The target was the GSKIP domain-containing protein from Polyphaga.

Target sequence: MTEEVLDAENWKLEATAVINDVKDHVKTLTISEKLKSDNTHIYLNLITIEENCYCIQLSGRGFRVVGYNFDEIDQATDEYFETPYSLLNKLSPKFKDSFANDLFNRLNNLS

Starting minibinder sequence: DFDEFIEFIKKVKSVIKPAIKRFKKNGEDPELLKILESIYKQLEEALKKADDDDEDIDEIFDETFAVLFKLLPVLKKQ

Here is the predicted structure of the unmutated complex.
């Protein structure tokens, strides 16, 4: 007995976890307030470190670019990424550098 | 570049291993020690998978970054 409201809340929880995981390595990542989620997907608005703008669909198939501005779904691509890390590494060359610098700065405290 | 990624993993391992050895010797922060040991083992598994011609390189990348993203908040900022 899975209802659309319950599935939409699960997608919101998953999107929130993604945002918290990567927020320090992007300029902006937020759940779209204009594009409603449902039992199959949720939309995110992304600005990369490079200041490039994307609208991202998250669904059971993974992450997909669907637009090149906030809340736009007019240019959906056919490429799906299973994780936010593979998506961001594709879209944002500086994402990997930002993460690596942060990681090694913190690793210095162990030595 | 996948070669750069592999060298990155090896570098992370090289920093973590001395810390594990020190924490075992001193009894320092046993909860962090468990996390570091788990991460080190997962990085070793990623490198073993990377040597296998049949393995999905994108999957290795994604799994490894997921592991490292869970490590980051456990470590103190400078």
């Amino acid at each position: 007995m899975t209802e659309e409201v319950l599935d939409a809340e699960n997608w919101k929880l998953e999107a929130t976890a993604v945002i918290n995981d990567v927020k320090d390595h992007v300029k902006t990542l937020t759940i779209s307030e204009k594009l409603k989620s449902d039992n199959t997907h949720i939309y995110l608005n992304l600005i990369t470190i490079e200041e490039n703008c994307y609208c991202i669909q998250l669904s059971g198939r993974g992450f997909r670019v669907v637009g090149y501005n906030f809340d736009e779904i007019d240019q959906a691509t056919d490429e799906y990424f299973e994780t936010p890390y593979s998506l961001l590494n594709k879209l944002s060359p500086k994402f990997k550098d930002s993460f690596a610098n942060d990681l090694f700065n913190r690793l210095n405290n162990l030595s | 570049d996948f070669d750069e990624f592999i060298e990155f993993i090896k570098k992370v391992k090289s920093v973590i291993k001395p810390a594990i050895k020190r924490f075992k010797k001193n009894g320092e922060d046993p909860e962090l020690l468990k996390i570091l040991e788990s991460i080190y083992k997962q990085l070793e598994e990623a490198l073993k998978k990377a040597d296998d011609d049949d393995e999905d390189i994108d999957e290795i990348f994604d799994e490894t970054f997921a592991v490292l993203f869970k490590l980051l908040p456990v470590l103190k900022k400078q």

All structures and changes in binding described here came from computation, not from measurement.

## Step 1: E4S

E4, in the binder's first helix, only grazed target K96. With the mutation E4S, the design was expected to bind about as well as before, so the starting sequence remained the parent. Serine made no lasting contact. Although glutamate and lysine attract each other, this loose pairing probably contributed little.

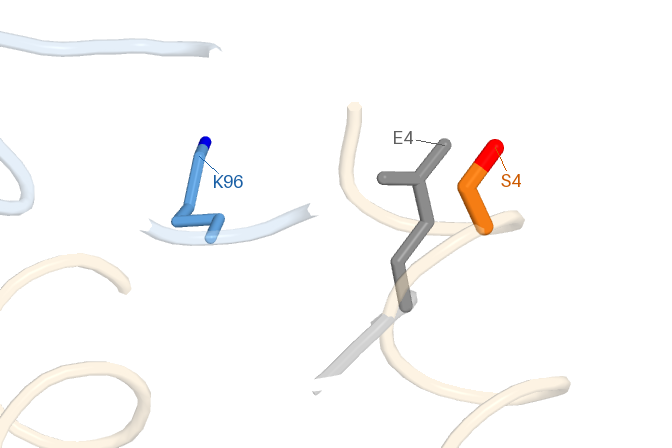
E4S near target K96, with the old side chain in gray, the new one in orange and target residues in blue. The close-ups each come from a single predicted structure, whose polar contacts are dashed; the text counts only contacts that most of the models share.

## Step 2: A66S, K77V and Q78H

A66S altered a third-helix residue resting on target Y85. In the binder's tail, K77V and Q78H replaced residues that together touched target N105, R106 and N109. The variant was expected to be a weaker binder and was set aside. None of the new residues held a steady contact. The likely cost was a loosened tail, a polar serine beside an aromatic ring, or both.

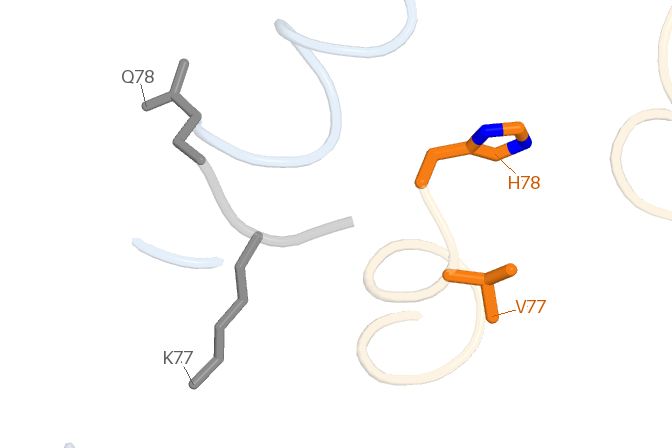
K77V and Q78H, with the old binder laid onto the new pose and no target residue near enough to draw.

## Step 3: F8M and F69K

F8M replaced a first-helix ring lying against target A100 and F104. F69K replaced a third-helix ring surrounded by target D21, V22, H25, Y85, F95 and F99. Weaker binding was predicted, and the parent stayed. M8 kept the same partners, while K69 contacted only target D21, forming a salt bridge. In this background, the charge pair may not have repaid the lost packing, although the mutations were not separated.

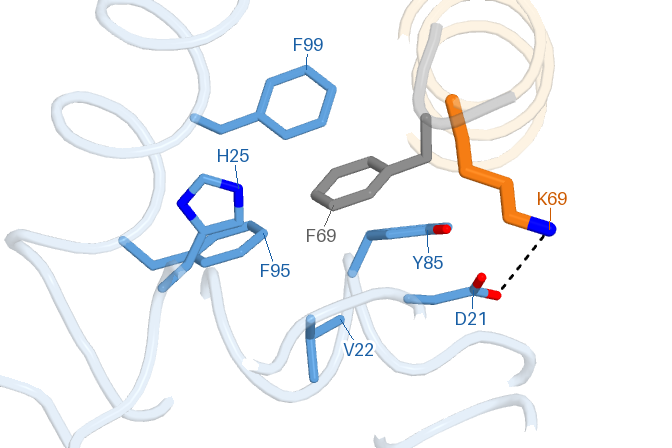
F69K among target D21, V22, H25, Y85, F95 and F99.

## Step 4: F8L, V12A and L75F

F8L and V12A shrank two first-helix residues touching target F104, while L75F enlarged a tail residue nestled against target R106, L107 and L110. The combination was expected to be a much weaker binder and was dropped. It could not be placed reliably on the target, leaving its contacts unknown. Gaps at one site and crowding at the other were plausible causes.

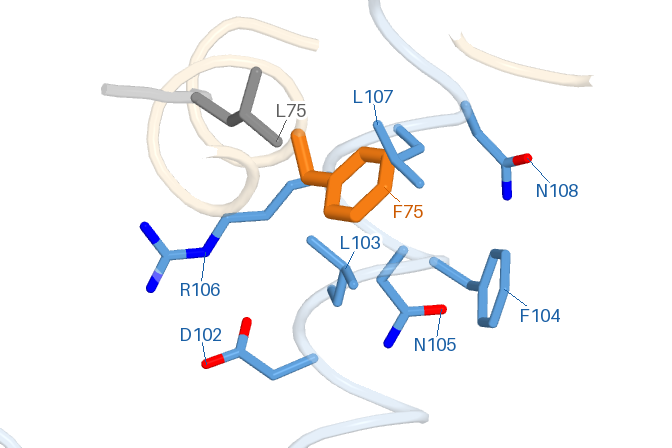
L75F, laid onto the parent's pose, beside target residues D102 through N108.

## Step 5: R22I and F69L

R22I removed a first-helix arginine that hydrogen-bonded to the backbone of target L110. F69L shrank the side chain lying among target Y85, F95, F99 and their neighbors. A far weaker binder was predicted, and neither mutation was kept. No trustworthy model of the complex emerged. Isoleucine's side chain cannot donate a hydrogen bond, and leucine offers neither a ring nor a charge, so either change could have mattered.

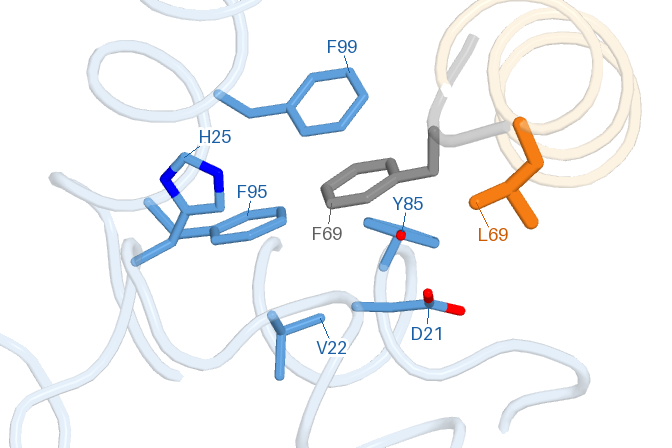
F69L with target D21, V22, H25, Y85, F95 and F99.

## Step 6: F69K and L72M

F69K again replaced the ring near target D21 and Y85, now alongside L72M, at a third-helix position touching target F99, D102, L103 and R106. This pair was expected to bind more weakly than the parent, which was retained. M72 preserved the leucine's contacts. K69 formed a salt bridge with target D21 and touched Y85, while binder L75 lost a backbone hydrogen bond to target R106. Reduced packing at position 69 seemed the likelier cost in this setting.

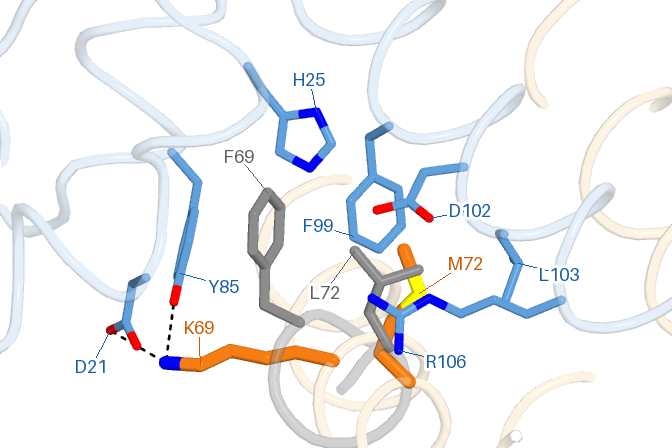
F69K and L72M with target D21, H25, Y85, F99, D102, L103 and R106.

## Step 7: D58M and F65Y

Both mutations lay in the third helix. D58M replaced an aspartate with no steady partner, and F65Y added a hydroxyl to a ring touching target Y85, K96 and F99. The resulting design was expected to be a stronger binder and became the parent. Y65 stayed against target Y85 and F99, and M58 brushed target S86, which also gained packing from binder F61 and a hydrogen bond from binder D62. The helix may have seated more snugly, but neither mutation could be credited alone.

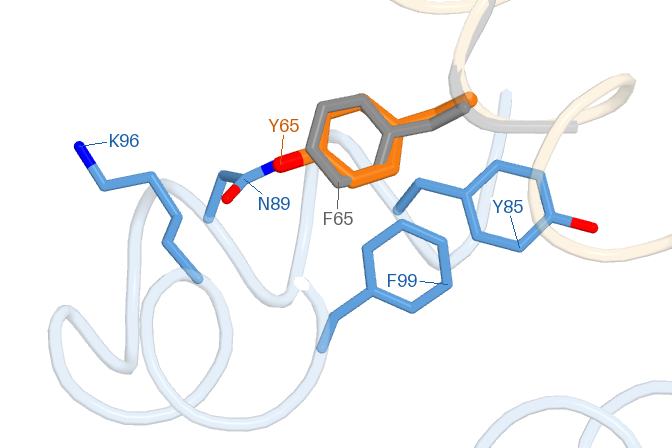
F65Y with target Y85, N89, K96 and F99.

## Step 8: F69Y and L72D

F69Y added a hydroxyl to the ring enclosed by target H25, Y85, F99 and nearby residues. L72D put an acid in place of the leucine touching target F99, D102, L103 and R106. Binding was expected to be much weaker, so the parent stood. The variant had no dependable bound position. Aspartate would probably be costly to bury against nonpolar residues and near target D102, and tyrosine may have added crowding.

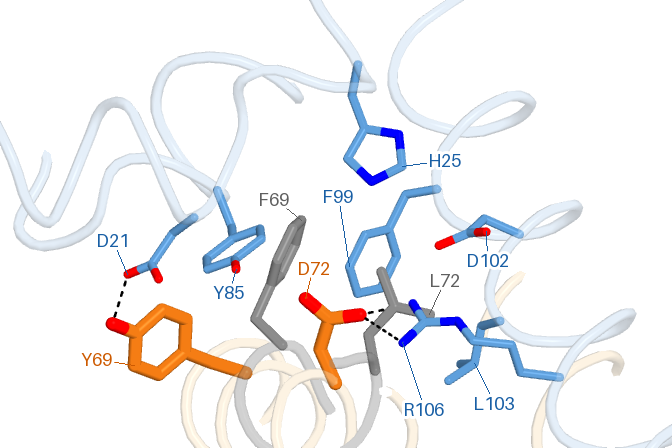
F69Y and L72D with target D21, H25, Y85, F99, D102, L103 and R106.

## Step 9: K11Q

K11Q removed the charge from a first-helix residue leaning on target F104. Predicted binding was essentially unchanged, and the mutation was not adopted. Glutamine leaned on the same ring, suggesting that this contact relied on the side chain's hydrocarbon stem more than on its charged tip.

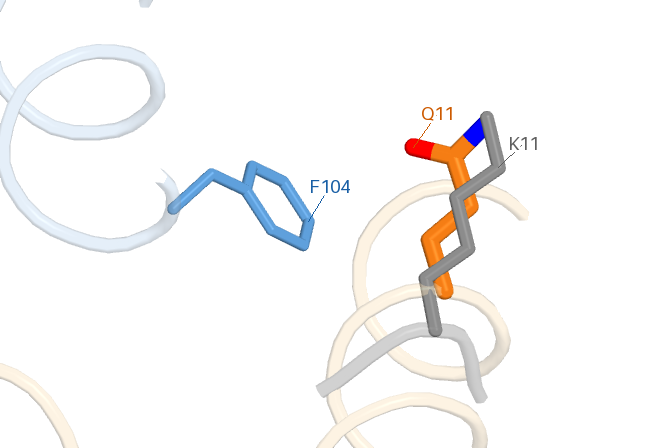
K11Q beside target F104.

## Step 10: F8V, L72F and L75Q

F8V trimmed the ring that now touched target F99, A100 and F104. L72F enlarged the residue against target F99 and L103, and L75Q introduced an amide beside target R106, L107 and L110. Together they were expected to give a far weaker binder and were discarded. The modelled complex was too uncertain to assign contacts. Lost bulk, excess bulk or added polarity could each have spoiled the fit to this largely nonpolar helix of the target.

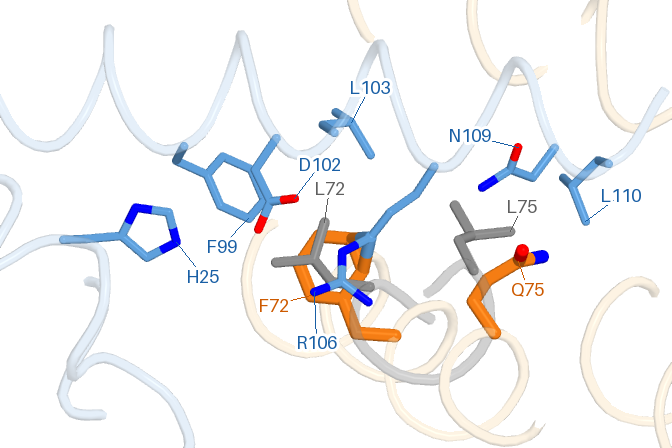
L72F and L75Q with target H25, F99, D102, L103, R106, N109 and L110.

## Step 11: F8K, V15M and L75Y

F8K placed a charge at the position facing target F99, A100 and F104. V15M lengthened a first-helix residue touching target F104 and L107, while L75Y replaced the leucine against target R106, L107 and L110. The prediction was for much weaker binding, and the parent was kept. With no convincing bound arrangement, the cause remained uncertain, though a buried lysine and oversized side chains were reasonable suspects.

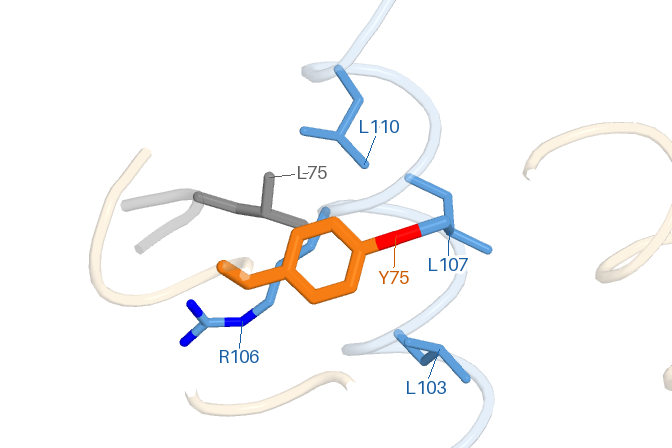
L75Y with target L103, R106, L107 and L110.

## Step 12: V12D and R22N

V12D replaced a valine touching target F104, and R22N shortened the arginine reaching target S111 and the backbone of L110. This variant was expected to be a much weaker binder and went no further. Its placement on the target was unresolved. Aspartate probably suited the aromatic surface poorly, and asparagine may have been too short to preserve the hydrogen bond.

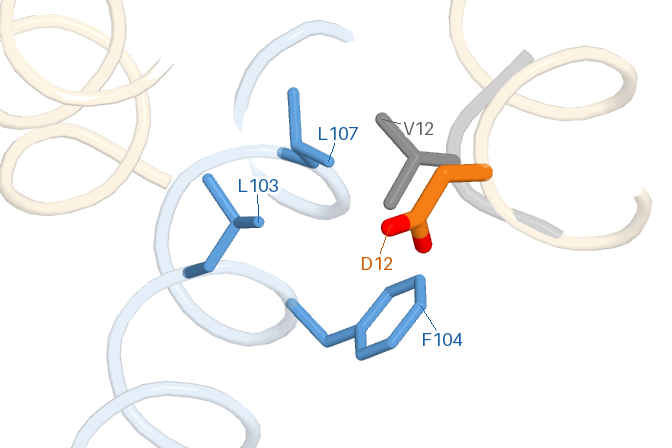
V12D, laid onto the parent's pose, near target L103, F104 and L107.

## Step 13: A19L

A19L enlarged a small first-helix residue that touched target L110. A stronger binder was predicted, and this design became the parent. Target L110 now met L19 and, in the binder's second helix, L32 in place of L36. Binder V12 also gained contact with target L103. Because the mutation came alone, the gain belonged to it: leucine probably filled nonpolar space that alanine had left open.

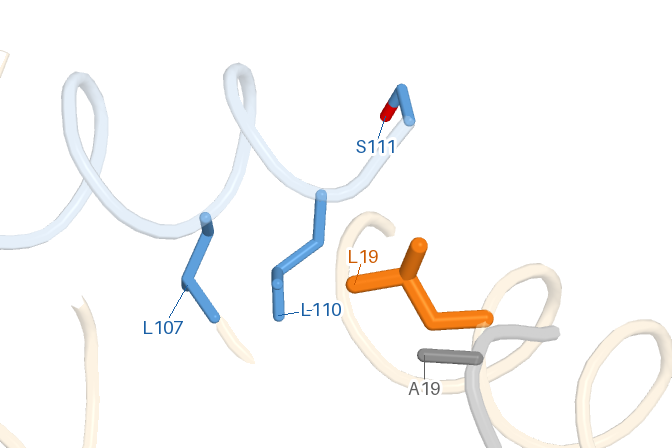
A19L with target L107, L110 and S111.

## Step 14: R22F, D62E and F69Y

R22F removed the hydrogen-bond donor to the backbone of target L110. D62E lengthened a third-helix acid that hydrogen-bonded to target T83 and S86 near E82, and F69Y extended the ring among target V22, Y85, F95 and F99. The design was expected to bind far more weakly and was not retained. No reliable contacts could be read. Disrupted hydrogen bonds or a poorly accommodated hydroxyl might have been responsible.

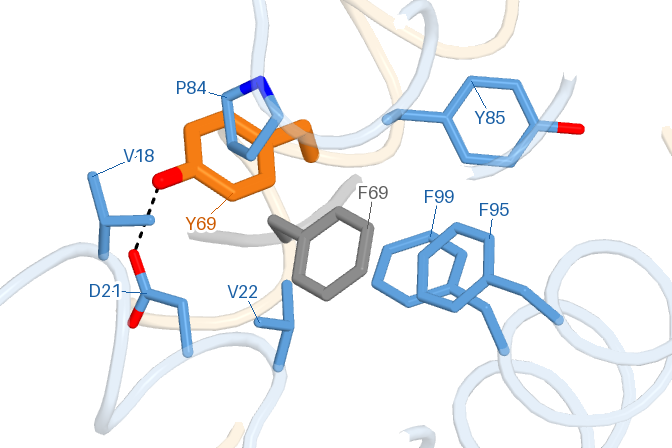
F69Y with target V18, D21, V22, P84, Y85, F95 and F99.

## Step 15: E28K, F61I and F69K

E28K reversed a charge in a binder loop with no steady target contact. F61I replaced a third-helix ring touching target N89, and F69K replaced the ring among target D21, V22, H25, Y85, F95 and F99. The triple mutant was expected to be a stronger binder and took over as the parent.

K69 formed a salt bridge with target D21 and rested on Y85, I61 touched target S86 and N89, and K28 remained without a partner. Binder F5, L19 and M58 gained contacts with target K96, L107 and F81, respectively. The contrast with steps 3 and 6 suggested that the value of K69 depended on its surroundings, or that its companion mutations outweighed a cost.

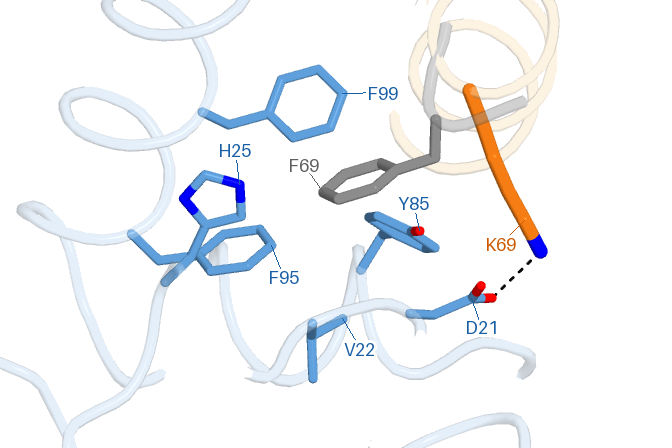
F69K with target D21, V22, H25, Y85, F95 and F99.

## Step 16: F8M and L72M

F8M replaced the ring against target A100 and F104, and L72M the leucine against target F99, L103 and R106. The variant was expected to be a comparable binder, so the parent stayed. M8 touched target K96 and A100, while M72 kept the leucine's partners and added target D102. Flexible, nonpolar methionine appeared to be an adequate substitute at both sites, which pointed to F69K as the likelier burden in steps 3 and 6.

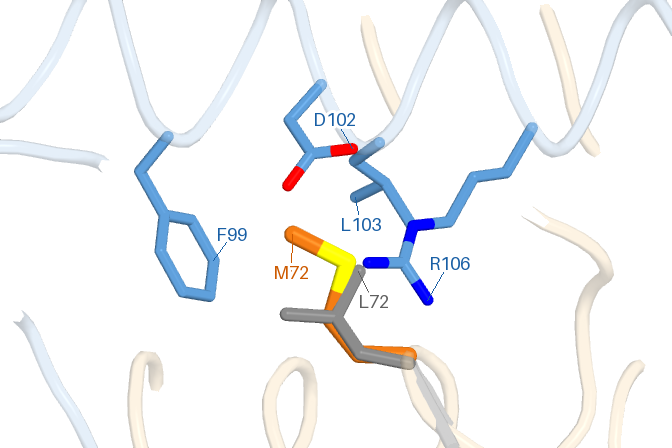
L72M with target F99, D102, L103 and R106.

## The final design and the target's preferences

The best design came from step 15 and carried A19L, E28K, D58M, F61I, F65Y and F69K. It was expected to be a much stronger binder than the starting design, and its interface was modelled with confidence.

Final sequence: DFDEFIEFIKKVKSVIKPLIKRFKKNGKDPELLKILESIYKQLEEALKKADDDDEDIMEIIDETYAVLKKLLPVLKKQ

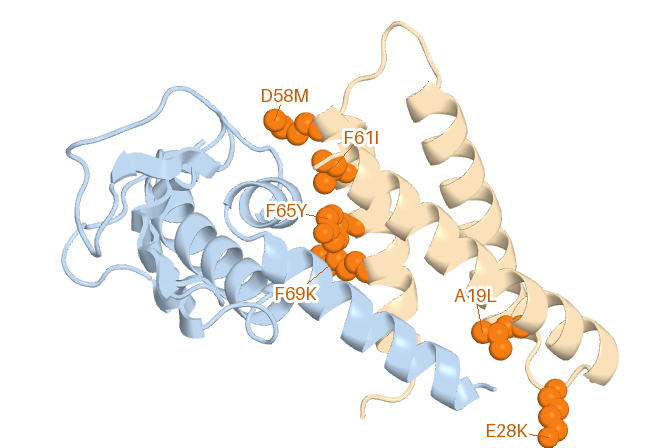
The final complex, with the target in pale blue, the binder in pale orange and side chains that differ from the start as orange spheres.

The predictions favored nonpolar coverage of target F99, L103, F104, L107 and L110, supplied mainly by binder F8, V12, V15, L19, L68, L72 and L75. Leucine was preferred to alanine at position 19, and methionine was tolerated at 8 and 72. Nearby, the favored combinations set binder M58, I61 and Y65 against target F81, Y85, S86 and N89.

Polar contacts bordered this surface: binder R22 hydrogen-bonded to the backbone of target L110, D62 to target T83 and S86, and Y65 to target N89. Binder position 69 accepted phenylalanine for packing or, in the final background, lysine paired with target D21.

The predictions disfavored variants with charges at binder positions 8, 12 or 72, aromatic or polar replacements for L75, leucine or tyrosine at 69, loss of R22, or loss of the tail's contacts. Each of these changes came with other mutations, so the cautions applied most firmly to the combinations tried.